# Editing an antibody against a bacterial GIY-YIG domain-containing protein

The target is a bacterial GIY-YIG domain-containing protein, or one domain of it: MVWSLYILRCGDGTLYTGVATDVARRLGEHQAQGPKAAKYVRGRAPLELVHTREVGTRSEALKEEWRIKRLSRAQKEALLLV

The starting antibody Fv, numbered sequentially along each chain: VH: QVQLVQSGAEVKKPGSSVKVSCKASGGSSRLPGVSWVRQAPGQGLEWMGWIMTVLNTTNYAQKFQGRVIITADESSNTAYMELNSLKSEDTAVYYCAKKTPLKIGGGPTVYSYELTIWGQGTMVTVSS VL: DIVLTQTPLSLPVSLGDQASISCRSSQSLLDINGYNNLHWYLQKPGQSPKLLIYKASNRLSGVPDRFSGSGSGTDFTLKISRVEAEDLGVYFCSQDTYNYRATFGAGTKLELK

Modelled complex:
């Protein structure tokens, strides 16, 4: 089971980082804006998928997610320019 | 205006390696990372991989996995692509390229990220 | 990988002609955001590729409005309403799914008769 990292552009212009085994399913949960949506993205629709990639194990994906979440806004924006 | 300047042409023998450099200059030119794309003579373009310099993370196309090494040196604002175990079919022009944000639609938050800035290309010829 | 098939591979024209280039994808390029991930590049002799059209129909700033892109799903078209000398070269379609598995068409050479 391969875990992917993904980054969303929120309606307020901010970036949200997450991990999932099925990015399409997870994005659908966020876009529904219900209890399965992450707290951060609620009220920040519309949501756009701006980056995704396969990482590996759940542990590896969570570590990568943590590294990204600690970046500055400018550094997160730079990740999208590769 | 950002520019990507690549190292000069190389002639290599089969079985050897090549390392092509790509230096960013101009503008506020901190290199966030690059993609590497090659083009065999008279052929289409083939994506090889990219590097994100902020995370020191690479991603390689499956075809090149195990033969390509992409690195970057932030202090010199330079990325490198090394291709090992060269074969005659590796004869190509090698490009580095980077993305810029492009607006889509009327909203301030809708962007496409596309390869708009390309190096001049580096011809690598593999022959006996 | 997603295969992009361009037709024609060579397109001889006179200046002022209309030109039309087709790109067909082996699978749909419509993404989960609702955008078609098909892009068009022009490569002039001795030069690097230059982006013209992104997400099927959006012209890059500075690209003349005689260039237009259209299509959805698997079939896409680039049109040039009145070919000028600066338009000659090789046109490539490309796709990028999830930003790490780009593929390109084989190219269409736009050349004078």
């Amino acid at each position: 089971m391969v875990w992917s990292l993904y980054i969303l552009r929120c309606g307020d212009g901010t970036l949200y980082t997450g991990v999932a085994t099925d990015v399409a399913r997870r994005l659908g949960e966020h876009q529904a804006q219900g209890p399965k949506a992450a707290k951060y993205v609620r009220g920040r629709a519309p949501l756009e998928l701006v980056h995704t990639r396969e990482v590996g194990t759940r542990s590896e994906a969570l570590k990568e997610e943590w590294r990204i979440k600690r970046l500055s806004r400018a550094q997160k924006e730079a990740l999208l320019l590769v | 205006q950002v520019q990507l300047v690549q190292s000069g042409a190389e002639v290599k023998k089969p079985g050897s390696s090549v390392k092509v450099s790509c230096k960013a200059s101009g503008g506020s030119s901190r290199l966030p990372g690059v993609s590497w794309v090659r083009q065999a003579p008279g052929q289409g373009l083939e994506w090889m991989g990219w590097i994100m310099t902020v995370l020191n993370t690479t991603n390689y196309a499956q075809k090149f996995q195990g033969r390509v090494i992409i690195t970057a040196d932030e202090s010199s604002n330079t990325a490198y692509m090394e291709l090992n175990s060269l074969k005659s079919e590796d004869t190509a022009v090698y490009y580095c390229a980077k993305k810029t944000p492009l607006k889509i639609g009327g909203g301030p938050t809708v962007y496409s990220y596309e390869l708009t800035i390309w190096g001049q290309g580096t011809m690598v010829t593999v022959s006996s | 990988d997603i295969v992009l098939t361009q037709t024609p591979l060579s397109l001889p024209v006179s200046l002022g002609d209309q030109a039309s280039i087709s790109c067909r994808s082996s699978q749909s390029l419509l993404d989960i955001n609702g955008y078609n991930n098909l892009h068009w590049y022009l490569q002039k002799p001795g030069q690097s590729p230059k982006l013209l059209i992104y997400k099927a129909s959006n012209r890059l700033s500075g690209v003349p409005d005689r260039f237009s892109g259209s299509g959805s799903g698997t079939d896409f078209t680039l049109k040039i309403s009145r070919v000028e000398a600066e338009d000659l070269g090789v046109y490539f379609c490309s796709q990028d799914t999830y930003n790490y598995r780009a593929t390109f068409g084989a190219g269409t050479k736009l050349e004078l008769k």

All structures and binding effects described here are inferred by computation rather than measured.

## 1. Heavy P32W + W50Q

With the starting design as the reference, what does heavy P32W + W50Q do? Computed binding goes down. Heavy Pro32 in CDR-H1 rests against target Ala78 and Leu81, whereas the much larger tryptophan only grazes Ala78. In CDR-H2, heavy Trp50 meets target Arg53 and Val82, and glutamine keeps only Val82. Both sites seem to fit less closely, so either edit could be responsible.

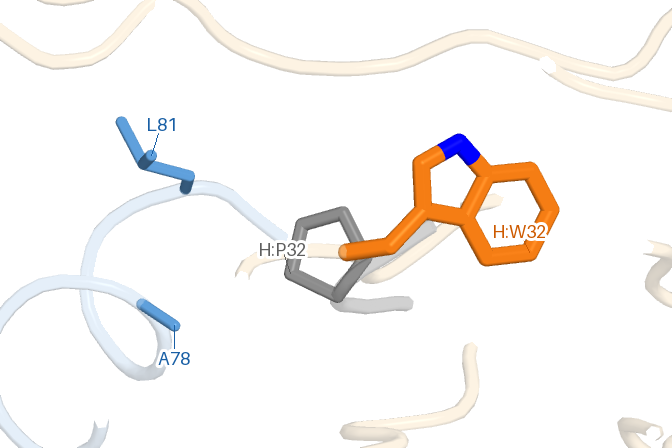
Heavy P32W beside target Ala78 and Leu81, with the old side chain gray, the new one orange and the target residues blue. Each close-up shows one of several predicted models, with close polar atoms joined by dashes; some don't hold up in repeat predictions, and the text doesn't count them.

## 2. Heavy P32V + Y113T

How does heavy P32V + Y113T fare? It sends computed binding sharply down. Valine preserves the contacts of heavy Pro32. In CDR-H3, heavy Tyr113 hydrogen-bonds to target Arg9 and lies against Leu80 and Leu81; threonine keeps Leu81 and bonds to the Leu80 backbone, but misses Arg9. Heavy Lys99 also loses its backbone bond to target Leu81. This points toward the tyrosine edit without isolating it.

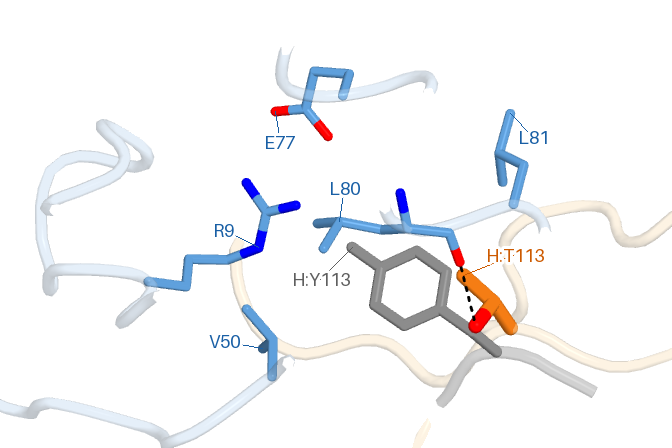
Heavy Y113T with target Arg9, Leu80 and Leu81.

## 3. Heavy T109I + light N33F

What happens when heavy T109I + light N33F makes two polar residues hydrophobic? Computed binding goes far down. In the reference, heavy Thr109 in CDR-H3 touches target Gly13, while light Asn33 in CDR-L1 sits against target Glu48 and Leu49 and hydrogen-bonds to the Leu49 backbone. A phenylalanine side chain cannot form such a bond, a plausible cost, although the variant cannot be placed reliably on the target.

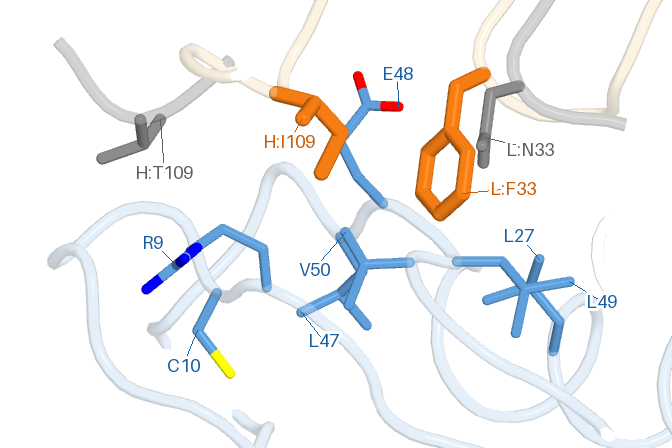
Light N33F + heavy T109I, laid onto the reference's pose, with target Arg9, Glu48 and Leu49.

## 4. Heavy M52N + Y113D

Does the target take to the polar pair heavy M52N + Y113D? No, computed binding goes down. Heavy Met52 in CDR-H2 spans target His51, Leu79 and Val82, but asparagine reaches only Val82. Aspartate in place of heavy Tyr113 finds no lasting partner. Neighboring contacts shift both ways, and the likely problem is that short polar groups cover this largely hydrophobic surface poorly.

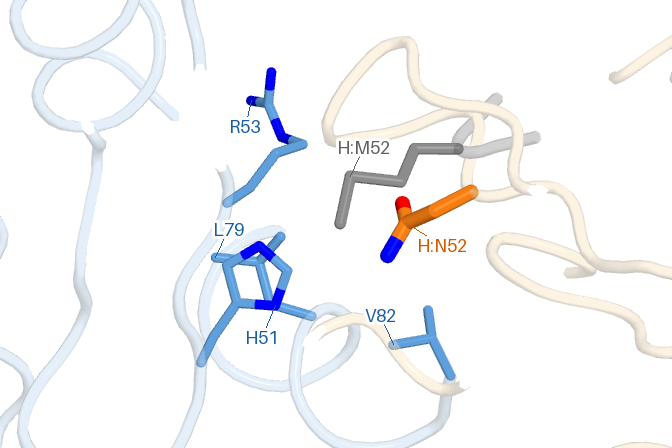
Heavy M52N with target His51, Arg53, Leu79 and Val82.

## 5. Heavy L55E + K99Y

Which way does heavy L55E + K99Y move computed binding? Down, by a wide margin. Heavy Leu55 in CDR-H2 nestles against target Arg67, Ile68 and Leu79. Heavy Lys99 in CDR-H3 lies along target Leu81 and Val82, bonding backbone to backbone with Leu81. Glutamate may be unwelcome among the hydrophobic groups, or tyrosine too broad, but there is no dependable pose in which to check.

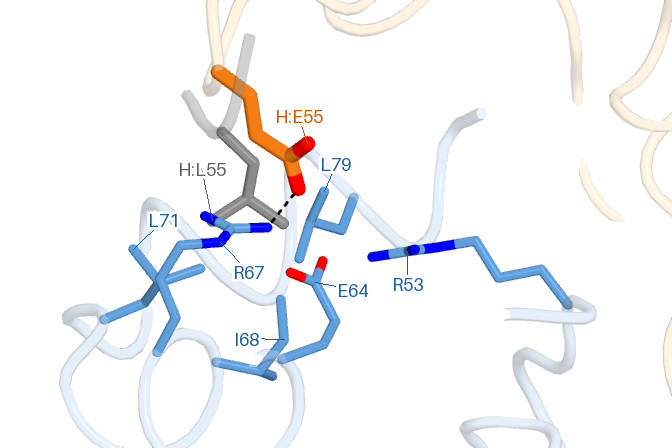
Heavy L55E with target Arg67, Ile68 and Leu79.

## 6. Heavy P32I + Y113D

What should we expect from heavy P32I + Y113D? Computed binding drops steeply, and the variant's placement is uncertain. Heavy Pro32 and Tyr113 both touch target Leu81 in the reference, so the pair may disturb that patch from two directions. Aspartate could in principle attract target Arg9, but it lacks tyrosine's reach and flat ring.

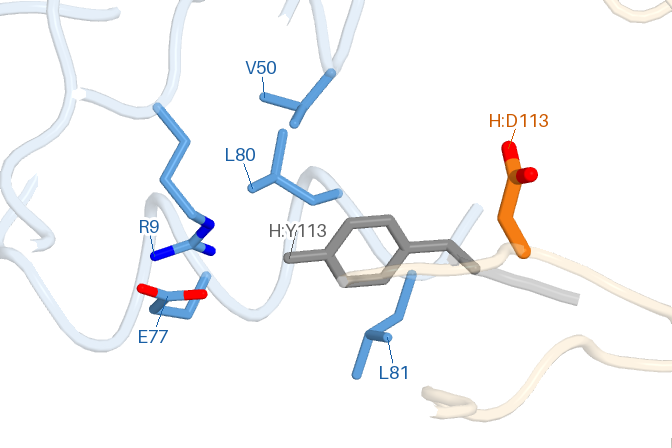
Heavy Y113D with target Arg9, Glu77, Leu80 and Leu81.

## 7. Heavy V54I + T57K

What comes of adding bulk and charge to CDR-H2 with heavy V54I + T57K? Computed binding holds about level, and the reference stays. Isoleucine meets target Leu71, Gln75 and Leu79 just as heavy Val54 does. Heavy Thr57 only skims the surface, while lysine forms a salt bridge with target Glu64 but also approaches the positive Arg53 and Arg67. Attraction and repulsion may cancel.

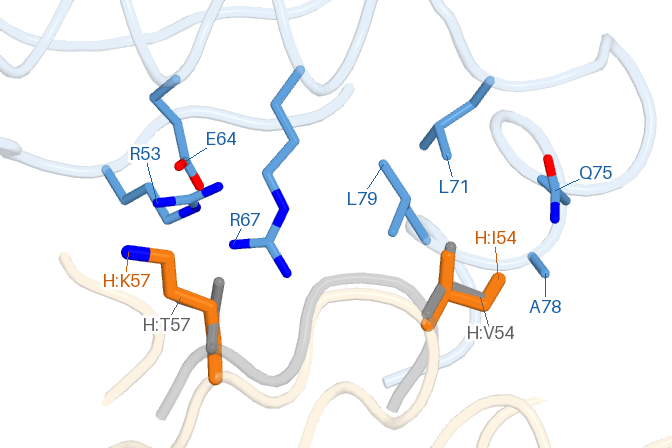
Heavy V54I + T57K with target Arg53, Glu64, Arg67, Leu71, Gln75 and Leu79.

## 8. Heavy M52D + T57K

And if that lysine comes with an acid, in heavy M52D + T57K? Computed binding goes down. Heavy Asp52 forms a salt bridge with target Arg53 and keeps Val82, but gives up methionine's contacts with His51 and Leu79. Heavy Lys57 now hardly reaches the target, heavy Val54 leaves target Leu71 and Gln75, and heavy Lys99 loses its backbone bond. The new charge pair apparently cannot repay these losses.

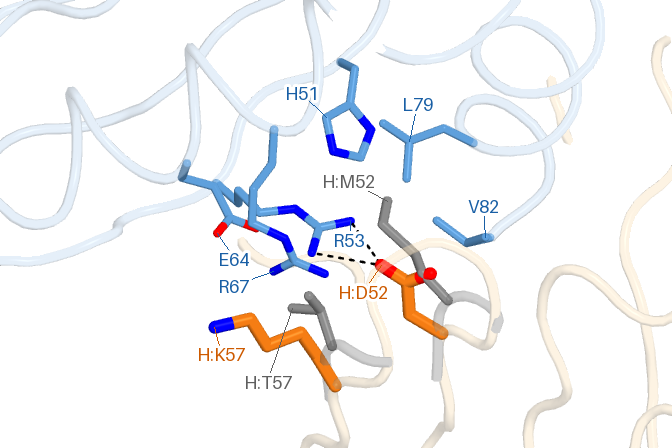
Heavy M52D + T57K with target His51, Arg53, Glu64, Leu79 and Val82.

## 9. Heavy V34Q + W50E

How does the design respond to heavy V34Q + W50E? Its computed binding falls a long way. Heavy Val34 in CDR-H1 only brushes target Val82, whereas heavy Trp50 lies against both Arg53 and Val82. Glutamate might complement the arginine, yet it removes a broad aromatic surface. That explanation stays tentative, since no trustworthy pose emerges.

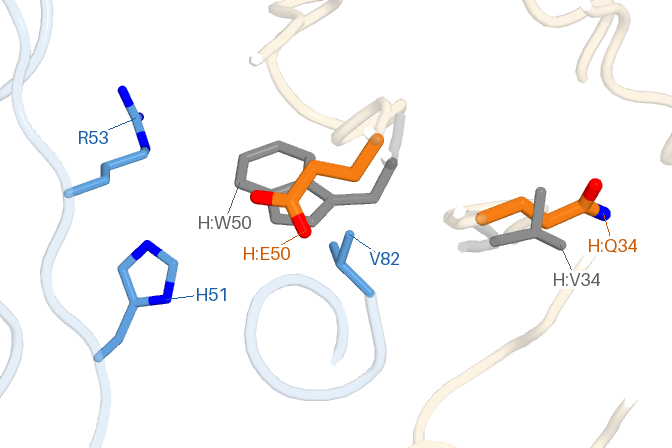
Heavy V34Q + W50E with target His51, Arg53 and Val82.

## 10. Light I32Y + N33F

Do the aromatic rings of light I32Y + N33F suit CDR-L1? They take computed binding down. Light Ile32 fits against target Ala24, Leu27 and Leu49, but tyrosine meets Gln31 instead. Light Phe33 touches target Pro46, Leu47 and Glu48, without asparagine's bond to the Leu49 backbone. Although CDR-L3 gains hydrogen bonds, the larger rings seem to displace CDR-L1 from its hydrophobic patch.

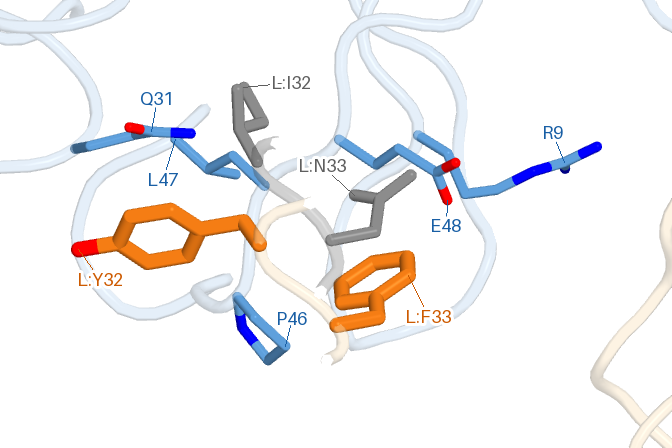
Light I32Y + N33F, with the old binder laid onto the new pose, beside target Gln31, Pro46, Leu47 and Glu48.

## 11. Light N37S + T97D

What is the effect of light N37S + T97D? Computed binding goes up, and this variant becomes the reference. Neither position, in CDR-L1 and CDR-L3 respectively, holds a steady target contact before or after. Light Tyr98, however, now lies against target Val50 and His51, and exchanges its packing with Thr52 for a bond between their backbones. The edits may act indirectly, by changing how CDR-L3 sits along this target strand.

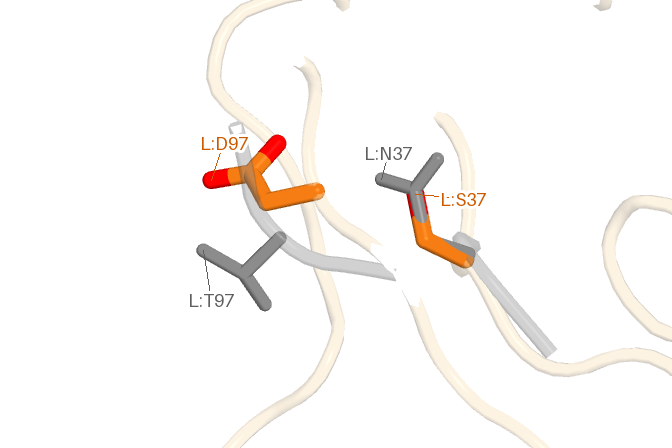
Light N37S + T97D, with no target residue close enough to draw.

## 12. Heavy G107S + V110P

Where does heavy G107S + V110P, in CDR-H3, take computed binding? Up, so both edits join the reference. Heavy position 107 stays free of lasting target contacts, and proline touches target Glu48 less than heavy Val110 does. Elsewhere, heavy Trp50 gains contact with target His51. Replacing glycine and adding proline both restrict a backbone and may steady the loop; the contacts at the edited sites do not explain the gain.

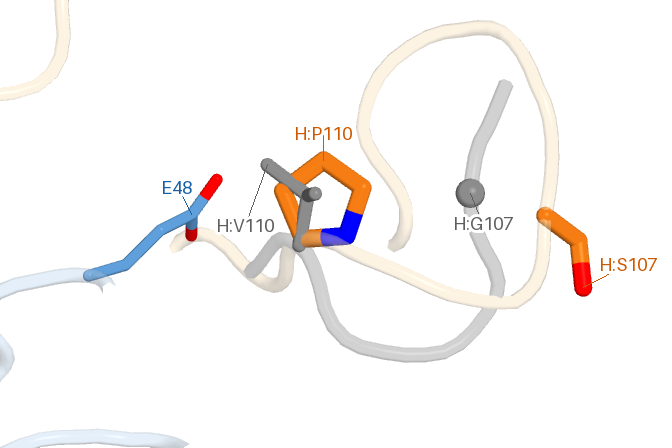
Heavy G107S + V110P with target Glu48.

## 13. Heavy L102F + light Y98G

What if one ring is added and another removed, with heavy L102F + light Y98G? Computed binding moves down. Heavy position 102 in CDR-H3 has no steady target partner with either residue. Light Tyr98 runs along target Leu49, Val50 and His51, with backbone bonds to His51 and Thr52, while glycine merely grazes Thr52. Lost surface and a looser backbone are both plausible costs.

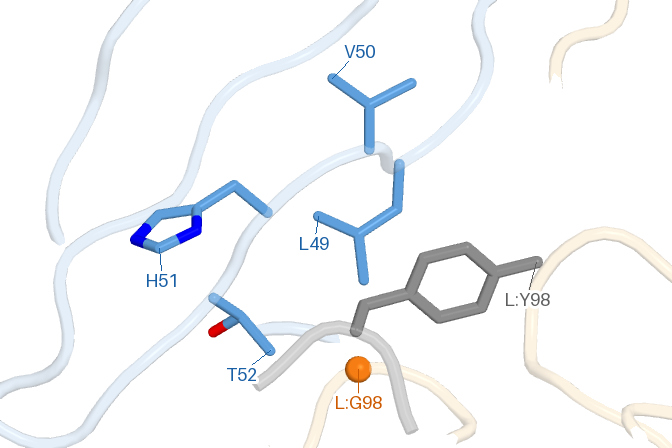
Light Y98G with target Leu49, Val50, His51 and Thr52.

## 14. Heavy M52N + light Y98V

How about heavy M52N + light Y98V? Computed binding goes sharply down. Light Val98 touches only target Thr52 and lacks tyrosine's backbone bonds. Heavy Asn52 bonds to the target Leu79 backbone and keeps Val82, but loses methionine's packing against His51 and Leu79. Among other shifts, heavy Ser35 loses its bond to the target Val82 backbone. Both chains appear to loosen their hold together.

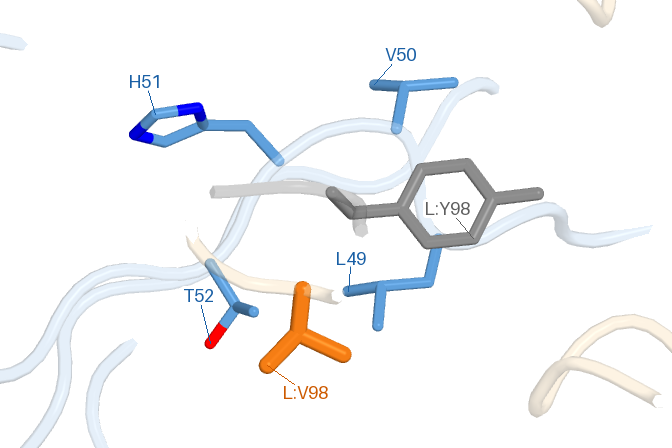
Light Y98V with target Leu49, Val50, His51 and Thr52.

## 15. Heavy T100F + Y113S

What follows when heavy T100F + Y113S redistributes bulk within CDR-H3? A large drop in computed binding. Heavy Thr100 only brushes target Leu81, and phenylalanine finds no stable contact. Serine keeps none of heavy Tyr113's interactions with target Arg9, Val50, Leu80 and Leu81. Heavy Ser35 and Lys99 also lose their bonds to the target backbone, suggesting a wider disturbance around the target's C-terminal end.

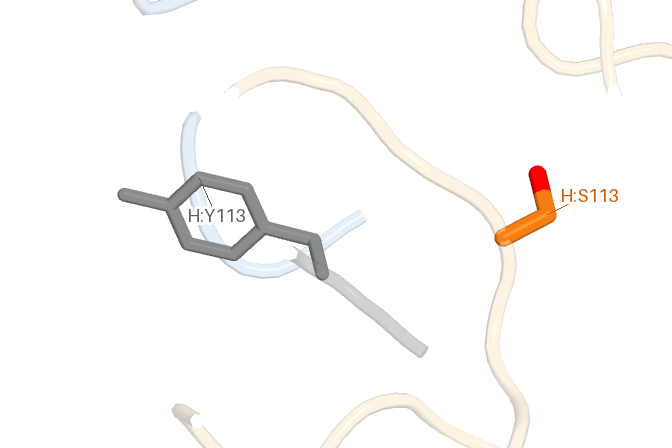
Heavy Y113S, with the old binder laid onto the new pose and no target residue close enough to draw.

## 16. Heavy T57I + P101M

Does the extra hydrophobic surface of heavy T57I + P101M help? Computed binding goes far down. Heavy Ile57, like threonine, only skims target Arg53, Glu64 and Arg67. Heavy Met101 in CDR-H3 meets target Leu81 more fully than proline, but heavy Ser35, Trp50 and Val54 lose interactions with target Val82, His51 and Gln75, respectively. Isoleucine may suit its charged surroundings poorly, or the proline may support the loop's shape.

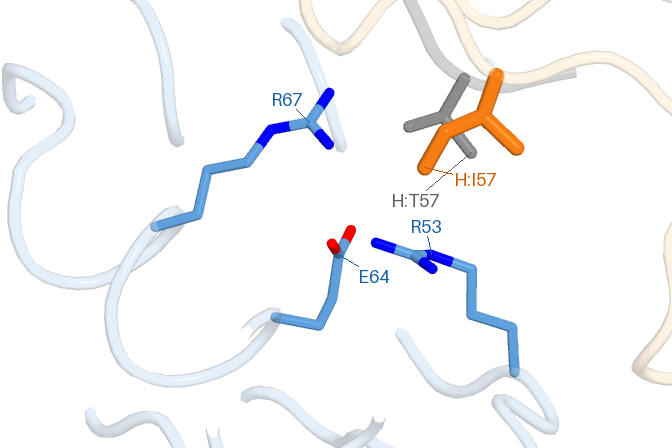
Heavy T57I with target Arg53, Glu64 and Arg67.

## 17. Light Y98N + Y100G

What does replacing two CDR-L3 tyrosines through light Y98N + Y100G do? It brings computed binding down. Light Asn98 keeps the backbone bonds and the contacts with target Leu49 and His51, but loses Val50. Light Tyr100 bonds to the target Val50 backbone and touches Leu80 and Val82, none of which glycine does. Heavy Trp50 also leaves target His51. Thinner coverage of the strand may account for the decline.

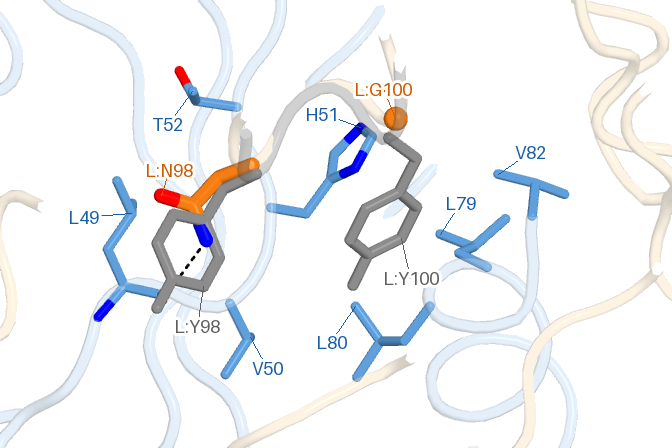
Light Y98N + Y100G with target Leu49, Val50, His51, Thr52, Leu80 and Val82.

## 18. Heavy V34A + light Y100G

And with a different partner for that glycine, in heavy V34A + light Y100G? Computed binding goes up, and both edits are kept. Heavy Ala34, like valine, only brushes target Val82, and light Gly100 again gives up the tyrosine's contacts. Light Asn99 trades contact with target Arg53 for a hydrogen bond to the Thr52 backbone. With light Tyr98 retained, the smaller residues may let CDR-L3 settle against the strand, though neither edit is tested alone.

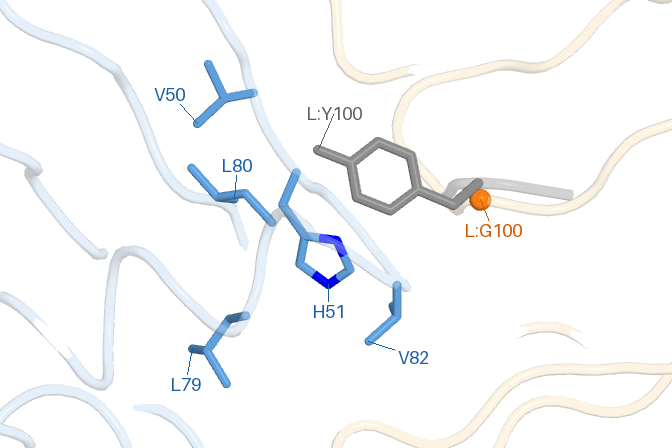
Light Y100G with target Val50, His51, Leu80 and Val82.

## What this target wants

The best design carries heavy V34A + G107S + V110P and light N37S + T97D + Y100G, and its computed binding is far above that of the start.

Its sequence: VH: QVQLVQSGAEVKKPGSSVKVSCKASGGSSRLPGASWVRQAPGQGLEWMGWIMTVLNTTNYAQKFQGRVIITADESSNTAYMELNSLKSEDTAVYYCAKKTPLKIGGSPTPYSYELTIWGQGTMVTVSS VL: DIVLTQTPLSLPVSLGDQASISCRSSQSLLDINGYNSLHWYLQKPGQSPKLLIYKASNRLSGVPDRFSGSGSGTDFTLKISRVEAEDLGVYFCSQDDYNGRATFGAGTKLELK

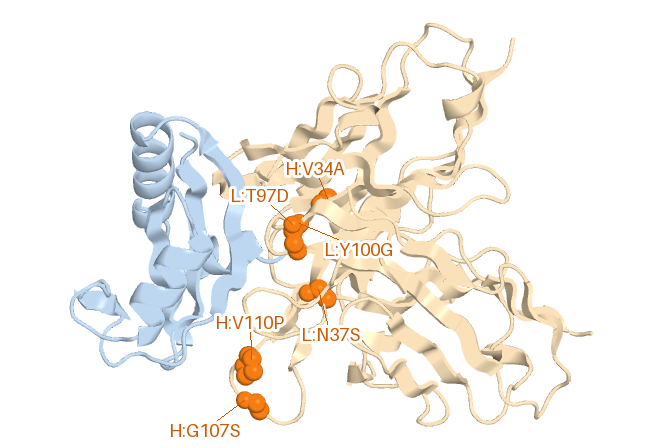
The whole final complex, with the target pale blue, the binder pale orange and the side chains that differ from the start as orange spheres.

The predictions favor hydrophobic and aromatic coverage of the target's C-terminal region, from Arg67 to Val82. Compact heavy Pro32, broad Trp50, flexible Met52 and branched Val54 and Leu55 supply it, with isoleucine apparently tolerated at heavy 54. Heavy Tyr113 offers both a ring for target Leu80 and Leu81 and a hydrogen bond to Arg9, while heavy Ser35 and Lys99 hold the target's terminal backbone.

On the light chain, they favor aliphatic Ile32 against target Ala24, Leu27 and Leu49, and hydrogen bonding along the target strand from Glu48 to Thr52. Light Asn33, Tyr35, Tyr98 and Asn99 make those bonds, and light Tyr98 also covers the strand's surface.

Because the edits come in pairs, lessons about single positions remain inferences. Still, the predictions argue against short polar or acidic replacements for the heavy chain's hydrophobic contacts, rings at light 32 and 33, and smaller residues at heavy 113 or light 98. New salt bridges bring no net computed gain here. What the predictions favor is keeping the main contact residues while adjusting the loops around them with small or backbone-shaping residues.